The target was an anti-sigma regulatory factor (Ser/Thr protein kinase) from Desulfonatronum.

Target sequence: MRQNNPPGFDRLSLPAEYSSLDTFQEFVQERAESAGLPPSAYLKIVMVQEEVLLNIFKNAYPPERQGLVELACGQQEDGQGFLVRYTDQGRPFDPLSAPPPDVTLDIDDREEGGLGILLMKKMSRSQHYQREGDSNILELVFDP

Starting binder sequence: MNEEEREFLRERYERLLQKFEEFIDILKRINDDDDAEEFKEIHHEIKEEFDDFEEEYRRERRRERRRR

All structures and binding outcomes here were predicted by computation, and none was measured.

## Step 1: Position 19

Lys19Gly removed a lysine in the binder's first helix that formed a salt bridge with target Glu50. Predicted association with the target was disfavored relative to the starting design, which was retained. Glycine only grazed target Met47, and binder Ile46 lost target Leu118. The missing charge pair and glycine's poor helix propensity may both have contributed.

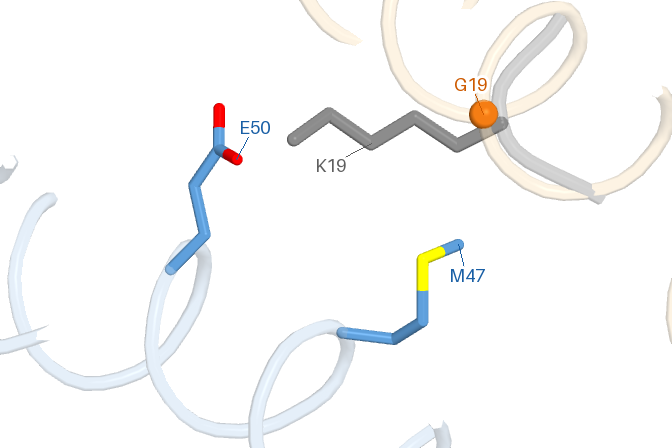
Lys19Gly beside target Met47 and Glu50, with the old side chain gray, the new one orange and target residues blue. Each close-up shows one of several predicted models, with close polar atoms joined by dashes; the description keeps to bonds found in a majority of the models.

## Step 2: Positions 1, 16, 35 and 38

The replacements were Met1Phe/Leu16Arg/Asp35Tyr/Glu38Lys. Binder Met1 had touched target Asp108, and Leu16 target Met47 and Leu119. In the second helix, Asp35 had hydrogen-bonded to target Ser40, and Glu38 had paired with target Lys44. Predicted affinity declined sharply, and the variant was dropped. It could not be placed reliably on the target. Arginine in a hydrophobic patch and lysine facing another lysine were plausible causes, though neither was isolated.

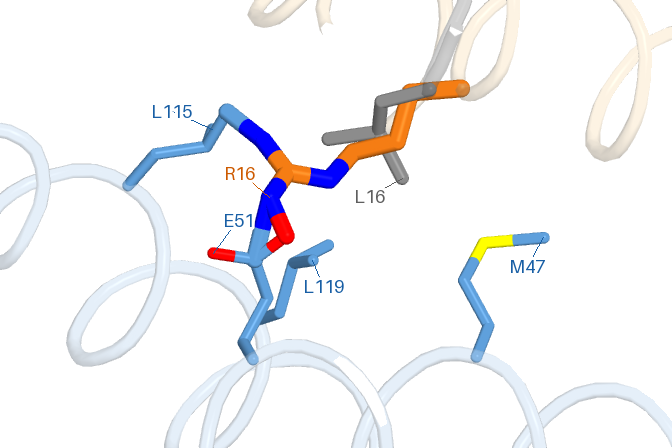
Leu16Arg with target Met47, Glu51, Leu115 and Leu119.

## Step 3: Position 23

Phe23Leu shrank a first-helix side chain that rested against target Leu43 and Met47. The modelled interface was far worse, so the starting design stayed. Leucine kept both partners, while binder Leu16 lost target Met47 and binder Glu45 added packing against target Lys122. These small shifts did not explain so large a decline.

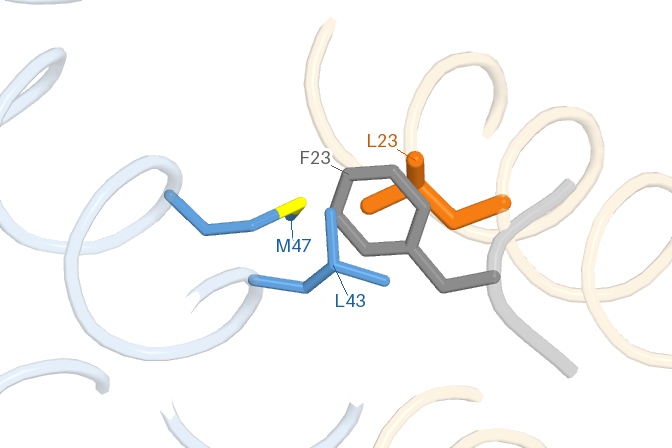
Leu16's neighbor along the helix face, Phe23Leu, with target Leu43 and Met47.

## Step 4: Position 27

Leu27Ser replaced a first-helix leucine lying against target Ser40. The variant was predicted to be a much weaker binder and was discarded. No dependable binding arrangement emerged. A small polar serine probably could not supply the leucine's nonpolar bulk.

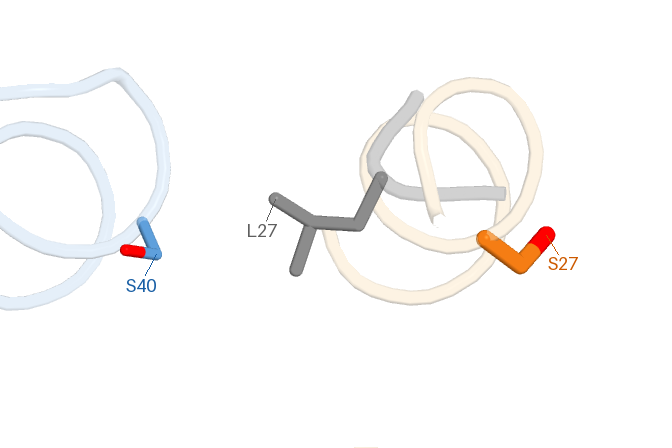
Leu27Ser laid onto the earlier design's pose, with target Ser40.

## Step 5: Position 23

Phe23Asn put a small amide in place of the ring that touched target Leu43 and Met47. The predicted consequence was strengthened binding, and this became the best design so far. Asparagine touched only Leu43. Target Met47 gained binder Phe39 and lost binder Leu16, while binder Glu56 came near the like-charged target Asp106. The helices may have settled differently, but the contacts did not reveal why asparagine helped where leucine had hurt.

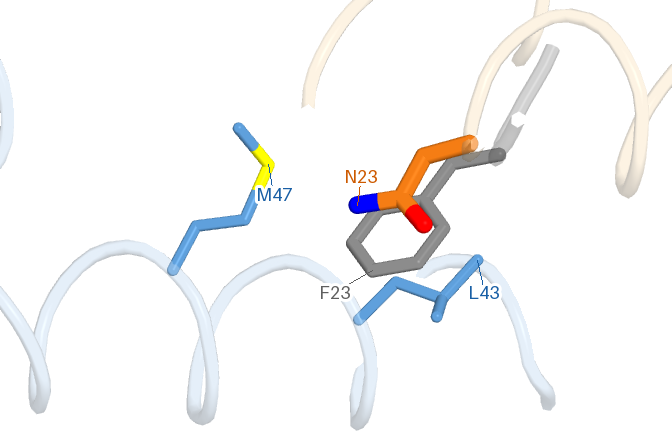
Phe23Asn with target Leu43 and Met47.

## Step 6: Position 41

Glu41Asp shortened a second-helix residue with no lasting hold on the target. Predicted association was on par with the best design so far, and the replacement was not kept. Aspartate also stayed clear of the target and preserved the charge, which probably explained the tie.

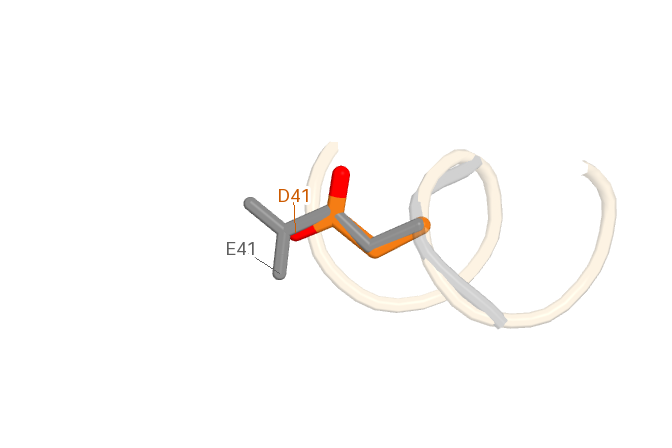
Glu41Asp, with no target residue close enough to be drawn.

## Step 7: Positions 19, 27, 56 and 60

This step combined Lys19Arg/Leu27Arg/Glu56Gln/Glu60Gln. Binder Lys19 had paired with target Glu50, and Leu27 by now touched target Pro39, Ser40 and Leu43. Binder Glu56 and Glu60 had sat near target Asp106 and Asp108, respectively. Computed affinity fell steeply, and the set was rejected. The model found no trustworthy placement. Given step 4, losing the nonpolar side chain at 27 was a likely cause, although the other replacements could have contributed.

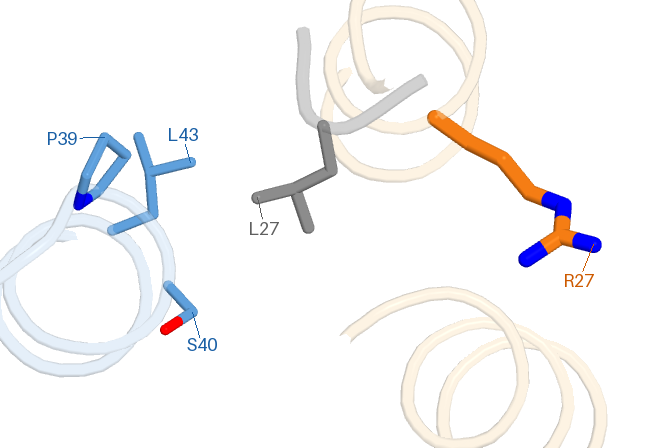
Leu27Arg laid onto the earlier design's pose, with target Pro39, Ser40 and Leu43.

## Step 8: Position 49

Glu49Met replaced a second-helix glutamate that only brushed target Pro101. The predicted interface was about equal to that of the best design so far, which stayed. Methionine reached target Leu115, and binder Glu45 gained target Leu118. The added nonpolar contact suited these leucines but was apparently insufficient alone.

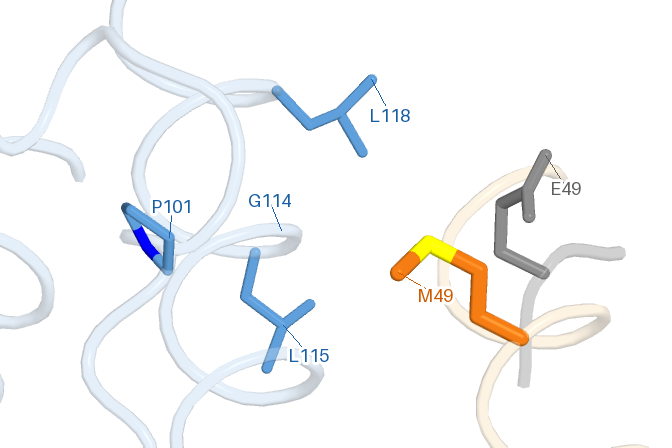
Glu49Met with target Pro101, Gly114, Leu115 and Leu118.

## Step 9: Positions 16, 20, 49 and 56

The replacements were Leu16Val/Phe20Leu/Glu49Met/Glu56Gln. Binder Leu16 had touched target Leu119, and Phe20 target Met47, Leu119 and Met123. Binder Glu49 had skimmed target Pro101, and Glu56 had lain near target Asp106. This variant was predicted to be the stronger binder, and all four replacements were carried forward.

Val16 met target Glu51, Leu115 and Leu119, Leu20 kept only target Met47, and Met49 lay against target Leu118. Gln56 removed a like-charge pairing and made no persistent contact. Binder Ile46 gained target Leu115 and Leu119, and binder Lys19 gained target Met47, while binder Phe39 lost target Met47 and Met123. Smaller central side chains may have let both helices fit the target's leucines better. No single replacement could be credited, and Glu49Met alone had been neutral.

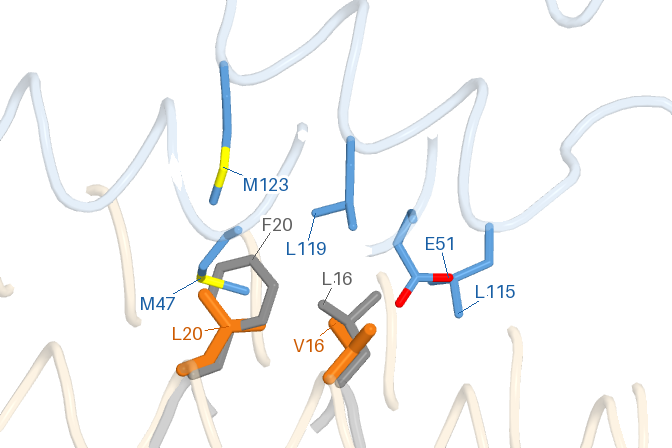
Leu16Val and Phe20Leu with target Met47, Glu51, Leu115, Leu119 and Met123.

## Step 10: Positions 39, 42, 46 and 56

Phe39Ile/Ile42Met/Ile46Thr/Gln56Tyr altered the second helix. Phe39 had contacted target Leu43 and Lys44, Ile42 target Lys122 and Met123, and Ile46 target Leu115, Leu118 and Leu119. Gln56 had been free of the target. Predicted binding was greatly weakened, and the set was dropped.

Met42 added target Leu118 and Leu119, and Tyr56 hydrogen-bonded to target Asp106. However, Ile39 kept only Lys44, Thr46 merely grazed Leu115 and Leu118, and binder Lys19 lost target Met47. Thinner hydrophobic packing at 39 and 46 may have outweighed the gains.

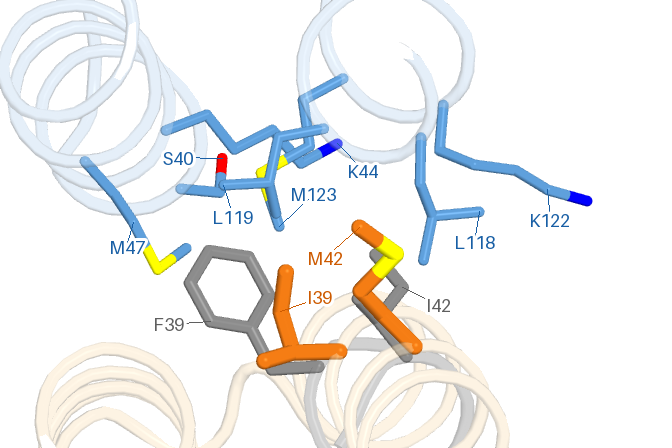
Ile42Met and Phe39Ile with target Ser40, Lys44, Met47, Leu118, Leu119, Lys122 and Met123.

## Step 11: Positions 5, 23, 35 and 45

This step introduced Glu5Tyr/Asn23Trp/Asp35His/Glu45Met. Binder Glu5 had no regular partner, Asn23 touched target Leu43, and Asp35 hydrogen-bonded to target Ser40. Binder Glu45 touched target Leu118 and paired with target Lys122. Modelled association was disfavored relative to the best design so far, which was retained.

Tyr5 reached target Lys58, Asp108 and Glu112, hydrogen-bonding to the last. Trp23, His35 and Met45 kept their neighbors, but the Ser40 hydrogen bond and Lys122 salt bridge vanished. Binder Val16, Lys19 and Leu27 also lost contacts. New contacts at the edge apparently did not repay these losses.

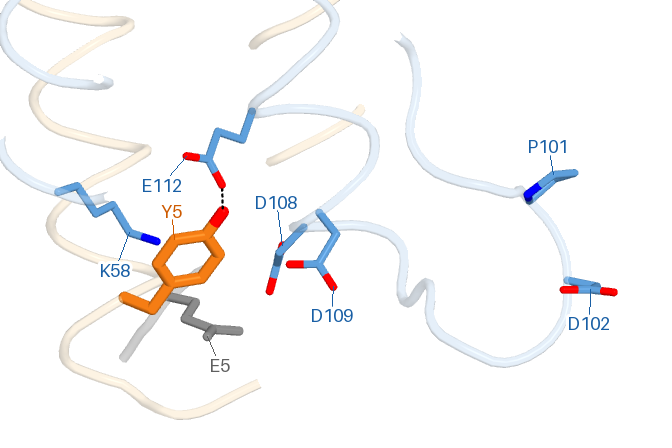
Glu5Tyr with target Lys58, Pro101, Asp102, Asp108, Asp109 and Glu112.

## Step 12: Position 9

Leu9Met changed a first-helix residue that did not consistently reach the target. Predicted affinity showed no real departure from the best design so far, and leucine stayed. Methionine touched target Glu112, but a nonpolar side chain probably gained little from this acidic neighbor.

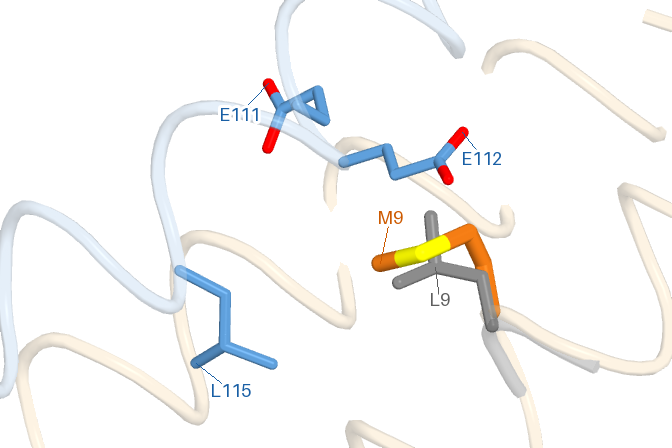
Leu9Met with target Glu111, Glu112 and Leu115.

## Step 13: Position 43

His43Tyr exchanged a second-helix histidine that lacked a stable target partner. The computed interface was about as good as before, and the replacement was left out. Tyrosine found no partner either, suggesting that this position lay outside the binding face.

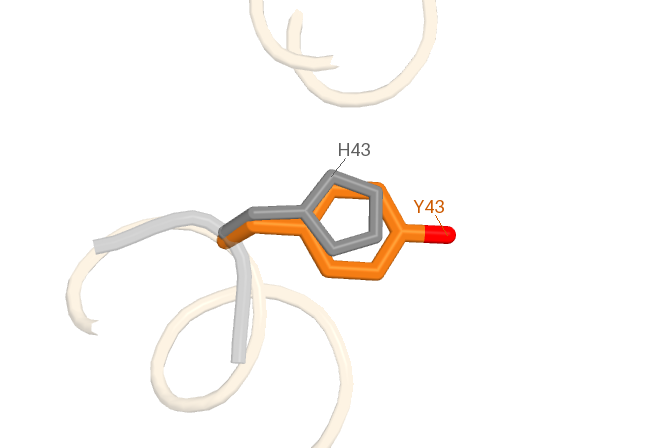
His43Tyr, with no target residue close enough to be drawn.

## Step 14: Positions 27, 38, 45 and 60

The replacements were Leu27Ile/Glu38Asp/Glu45Asp/Glu60Leu. Binder Leu27 had covered target Pro39, Ser40 and Leu43. Binder Glu38 had paired with target Lys44, Glu45 had engaged target Leu118 and Lys122, and Glu60 had sat near target Asp108. The variant was predicted to be the weaker binder and was set aside.

Both aspartates kept their salt bridges, but Asp45 lost Leu118 and Ile27 lost Pro39. Leu60 removed the like-charge pairing, and binder Phe53 and Gln56 reached target Ile107 and the Leu105 backbone, respectively. Reduced reach at 27 and 45 may have mattered more than these gains.

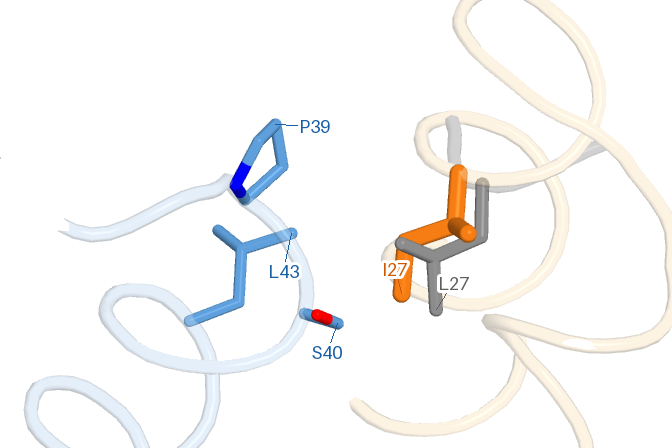
Leu27Ile with target Pro39, Ser40 and Leu43.

## Step 15: Position 28

Lys28Arg replaced a first-helix lysine that made no sustained target contact. Predicted binding was preserved, and the best design so far stood. Arginine carried the same charge and likewise stayed off the target, so little had presumably changed.

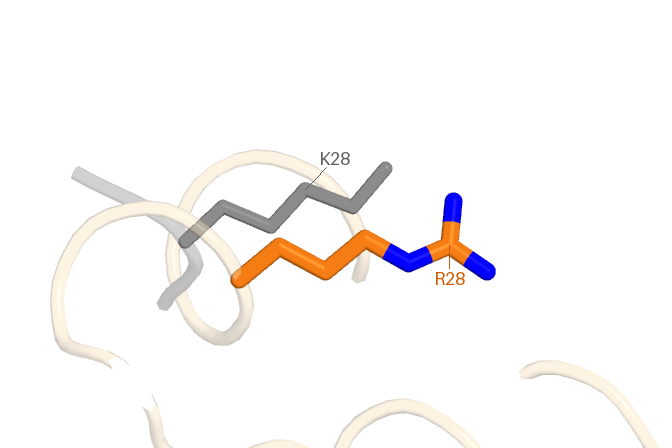
Lys28Arg, with no target residue close enough to be drawn.

## Step 16: Position 64

Glu64Arg reversed a charge near the end of the second helix, where glutamate had no steady partner. Expected association was on par with the best design so far, and the replacement was not adopted. Arginine formed no lasting contact and was probably too remote to benefit from the target's acidic residues.

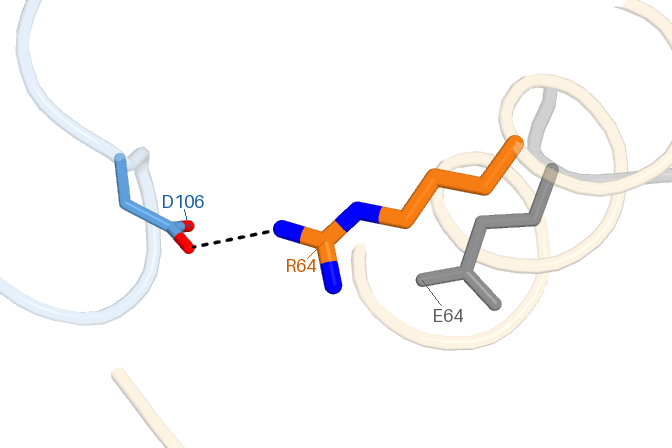
Glu64Arg with target Asp106.

## Step 17: Positions 8, 16, 35 and 46

This step combined Phe8Glu/Val16Ile/Asp35Ser/Ile46Val. Binder Phe8 had leaned on target Lys58, and Val16 on target Glu51, Leu115 and Leu119. Binder Asp35 had hydrogen-bonded to target Ser40, and Ile46 had spanned target Leu115, Leu118 and Leu119. Predicted affinity was essentially unchanged, and the set was not kept.

Ile16 retained valine's partners, Glu8 and Ser35 only brushed theirs, and Val46 kept just Leu115. Binder Arg12 gained target Leu115 and a hydrogen bond to the target Glu112 backbone, while binder Arg15 gained a salt bridge with target Glu51. Gains and losses may have cancelled.

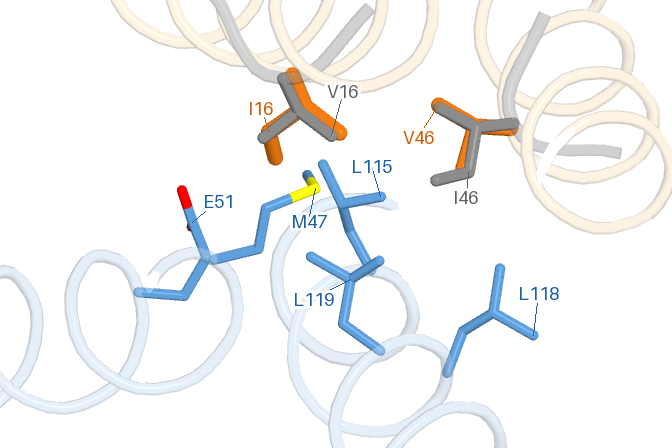
Val16Ile and Ile46Val with target Met47, Glu51, Leu115, Leu118 and Leu119.

## Step 18: Positions 12, 16, 19 and 29

Arg12Gln/Val16Ile/Lys19Gly/Arg29Asn altered the first helix. Arg12 had formed a salt bridge with target Glu51 and a hydrogen bond with target Asn55. Val16 had touched target Glu51, Leu115 and Leu119, Lys19 target Met47, and Arg29 nothing consistently. The modelled interface was roughly equal to that of the best design so far, which stayed.

Gln12 hydrogen-bonded to Glu51 and touched Leu115, Ile16 kept the same partners, Gly19 grazed Met47, and Asn29 remained free. Binder Met1 gained target Asp108 and Arg110, perhaps offsetting contacts lost by binder Arg15 and Ile46. Glycine may have cost less than in step 1 because Lys19 no longer paired with target Glu50.

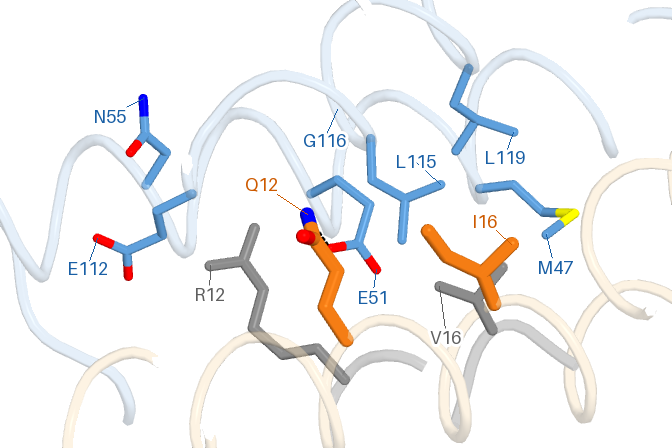
Val16Ile and Arg12Gln with target Met47, Glu51, Asn55, Glu112, Leu115, Gly116 and Leu119.

## Step 19: Positions 13, 30, 32 and 35

The replacements were Tyr13Lys/Ile30Leu/Asp32Arg/Asp35Glu. Binder Tyr13 had rested on target Leu115, and Ile30 on target Pro39. Asp32, in the binder's loop, had skimmed target Ser40, to which Asp35 hydrogen-bonded. The variant was predicted to be a far weaker binder and was rejected.

Lys13 left Leu115 for a salt bridge with target Glu111. Leu30 and Arg32 touched Pro39, and Glu35 kept the hydrogen bond. Binder Lys19 traded target Met47 for Glu50, and binder Val16 lost target Leu119. Exchanging hydrophobic contacts for exposed charge pairs was a plausible cause, though no replacement was tested alone.

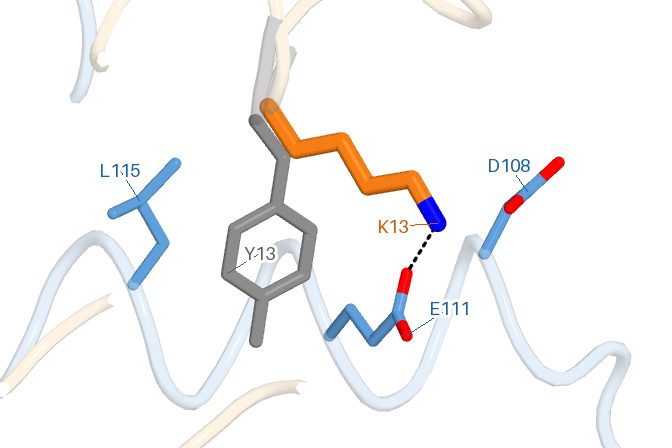
Tyr13Lys with target Asp108, Glu111 and Leu115.

## What the predictions favored

The best design overall came from step 9 and carried Leu16Val/Phe20Leu/Phe23Asn/Glu49Met/Glu56Gln. It was predicted to bind far better than the starting design, with a confidently modelled interface.

Final binder sequence: MNEEEREFLRERYERVLQKLEENIDILKRINDDDDAEEFKEIHHEIKEMFDDFEEQYRRERRRERRRR

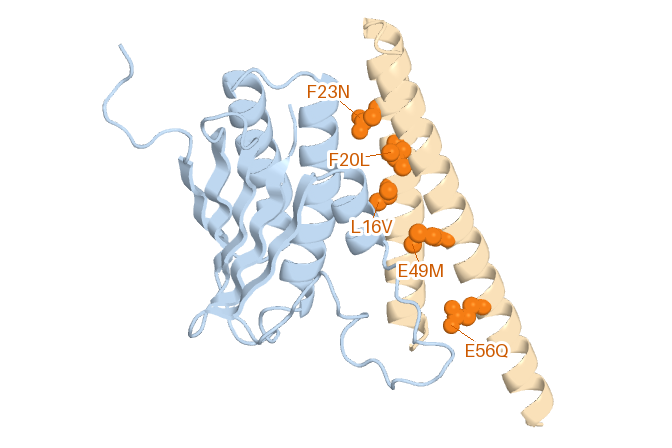
The whole final complex, with the target pale blue, the binder pale orange and side chains that differ from the start as orange spheres.

The predictions favored nonpolar coverage of two neighboring helical surfaces on the target. Binder Tyr13, Val16, Ile42, Ile46 and Met49 covered the surface formed by target Leu115, Leu118, Leu119 and Met123. Binder Leu20, Ile26, Leu27, Ile30 and Phe39 covered the one formed by target Pro39, Leu43 and Met47. More bulk was not always preferred: the best design had modest aliphatic side chains at 16 and 20, and asparagine at 23 outperformed both phenylalanine and leucine.

Around this core, the favored design matched charges. Binder Arg12 and Arg15 faced target Glu51 and Glu50, binder Glu38 and Glu45 faced target Lys44 and Lys122, and binder Asp35 hydrogen-bonded to target Ser40. Some of these bonds could be lost without a net predicted cost when other contacts formed.

The clearest things to avoid were serine at binder position 27 and leucine at 23. Charged or polar residues at 13, 16 and 46 were also suspect, though they were tried only in combinations. Single replacements at 9, 28, 41, 43 and 64 brought no predicted gain, and extra contacts with the target's acidic stretch around Asp108 never produced a better design when central packing was lost.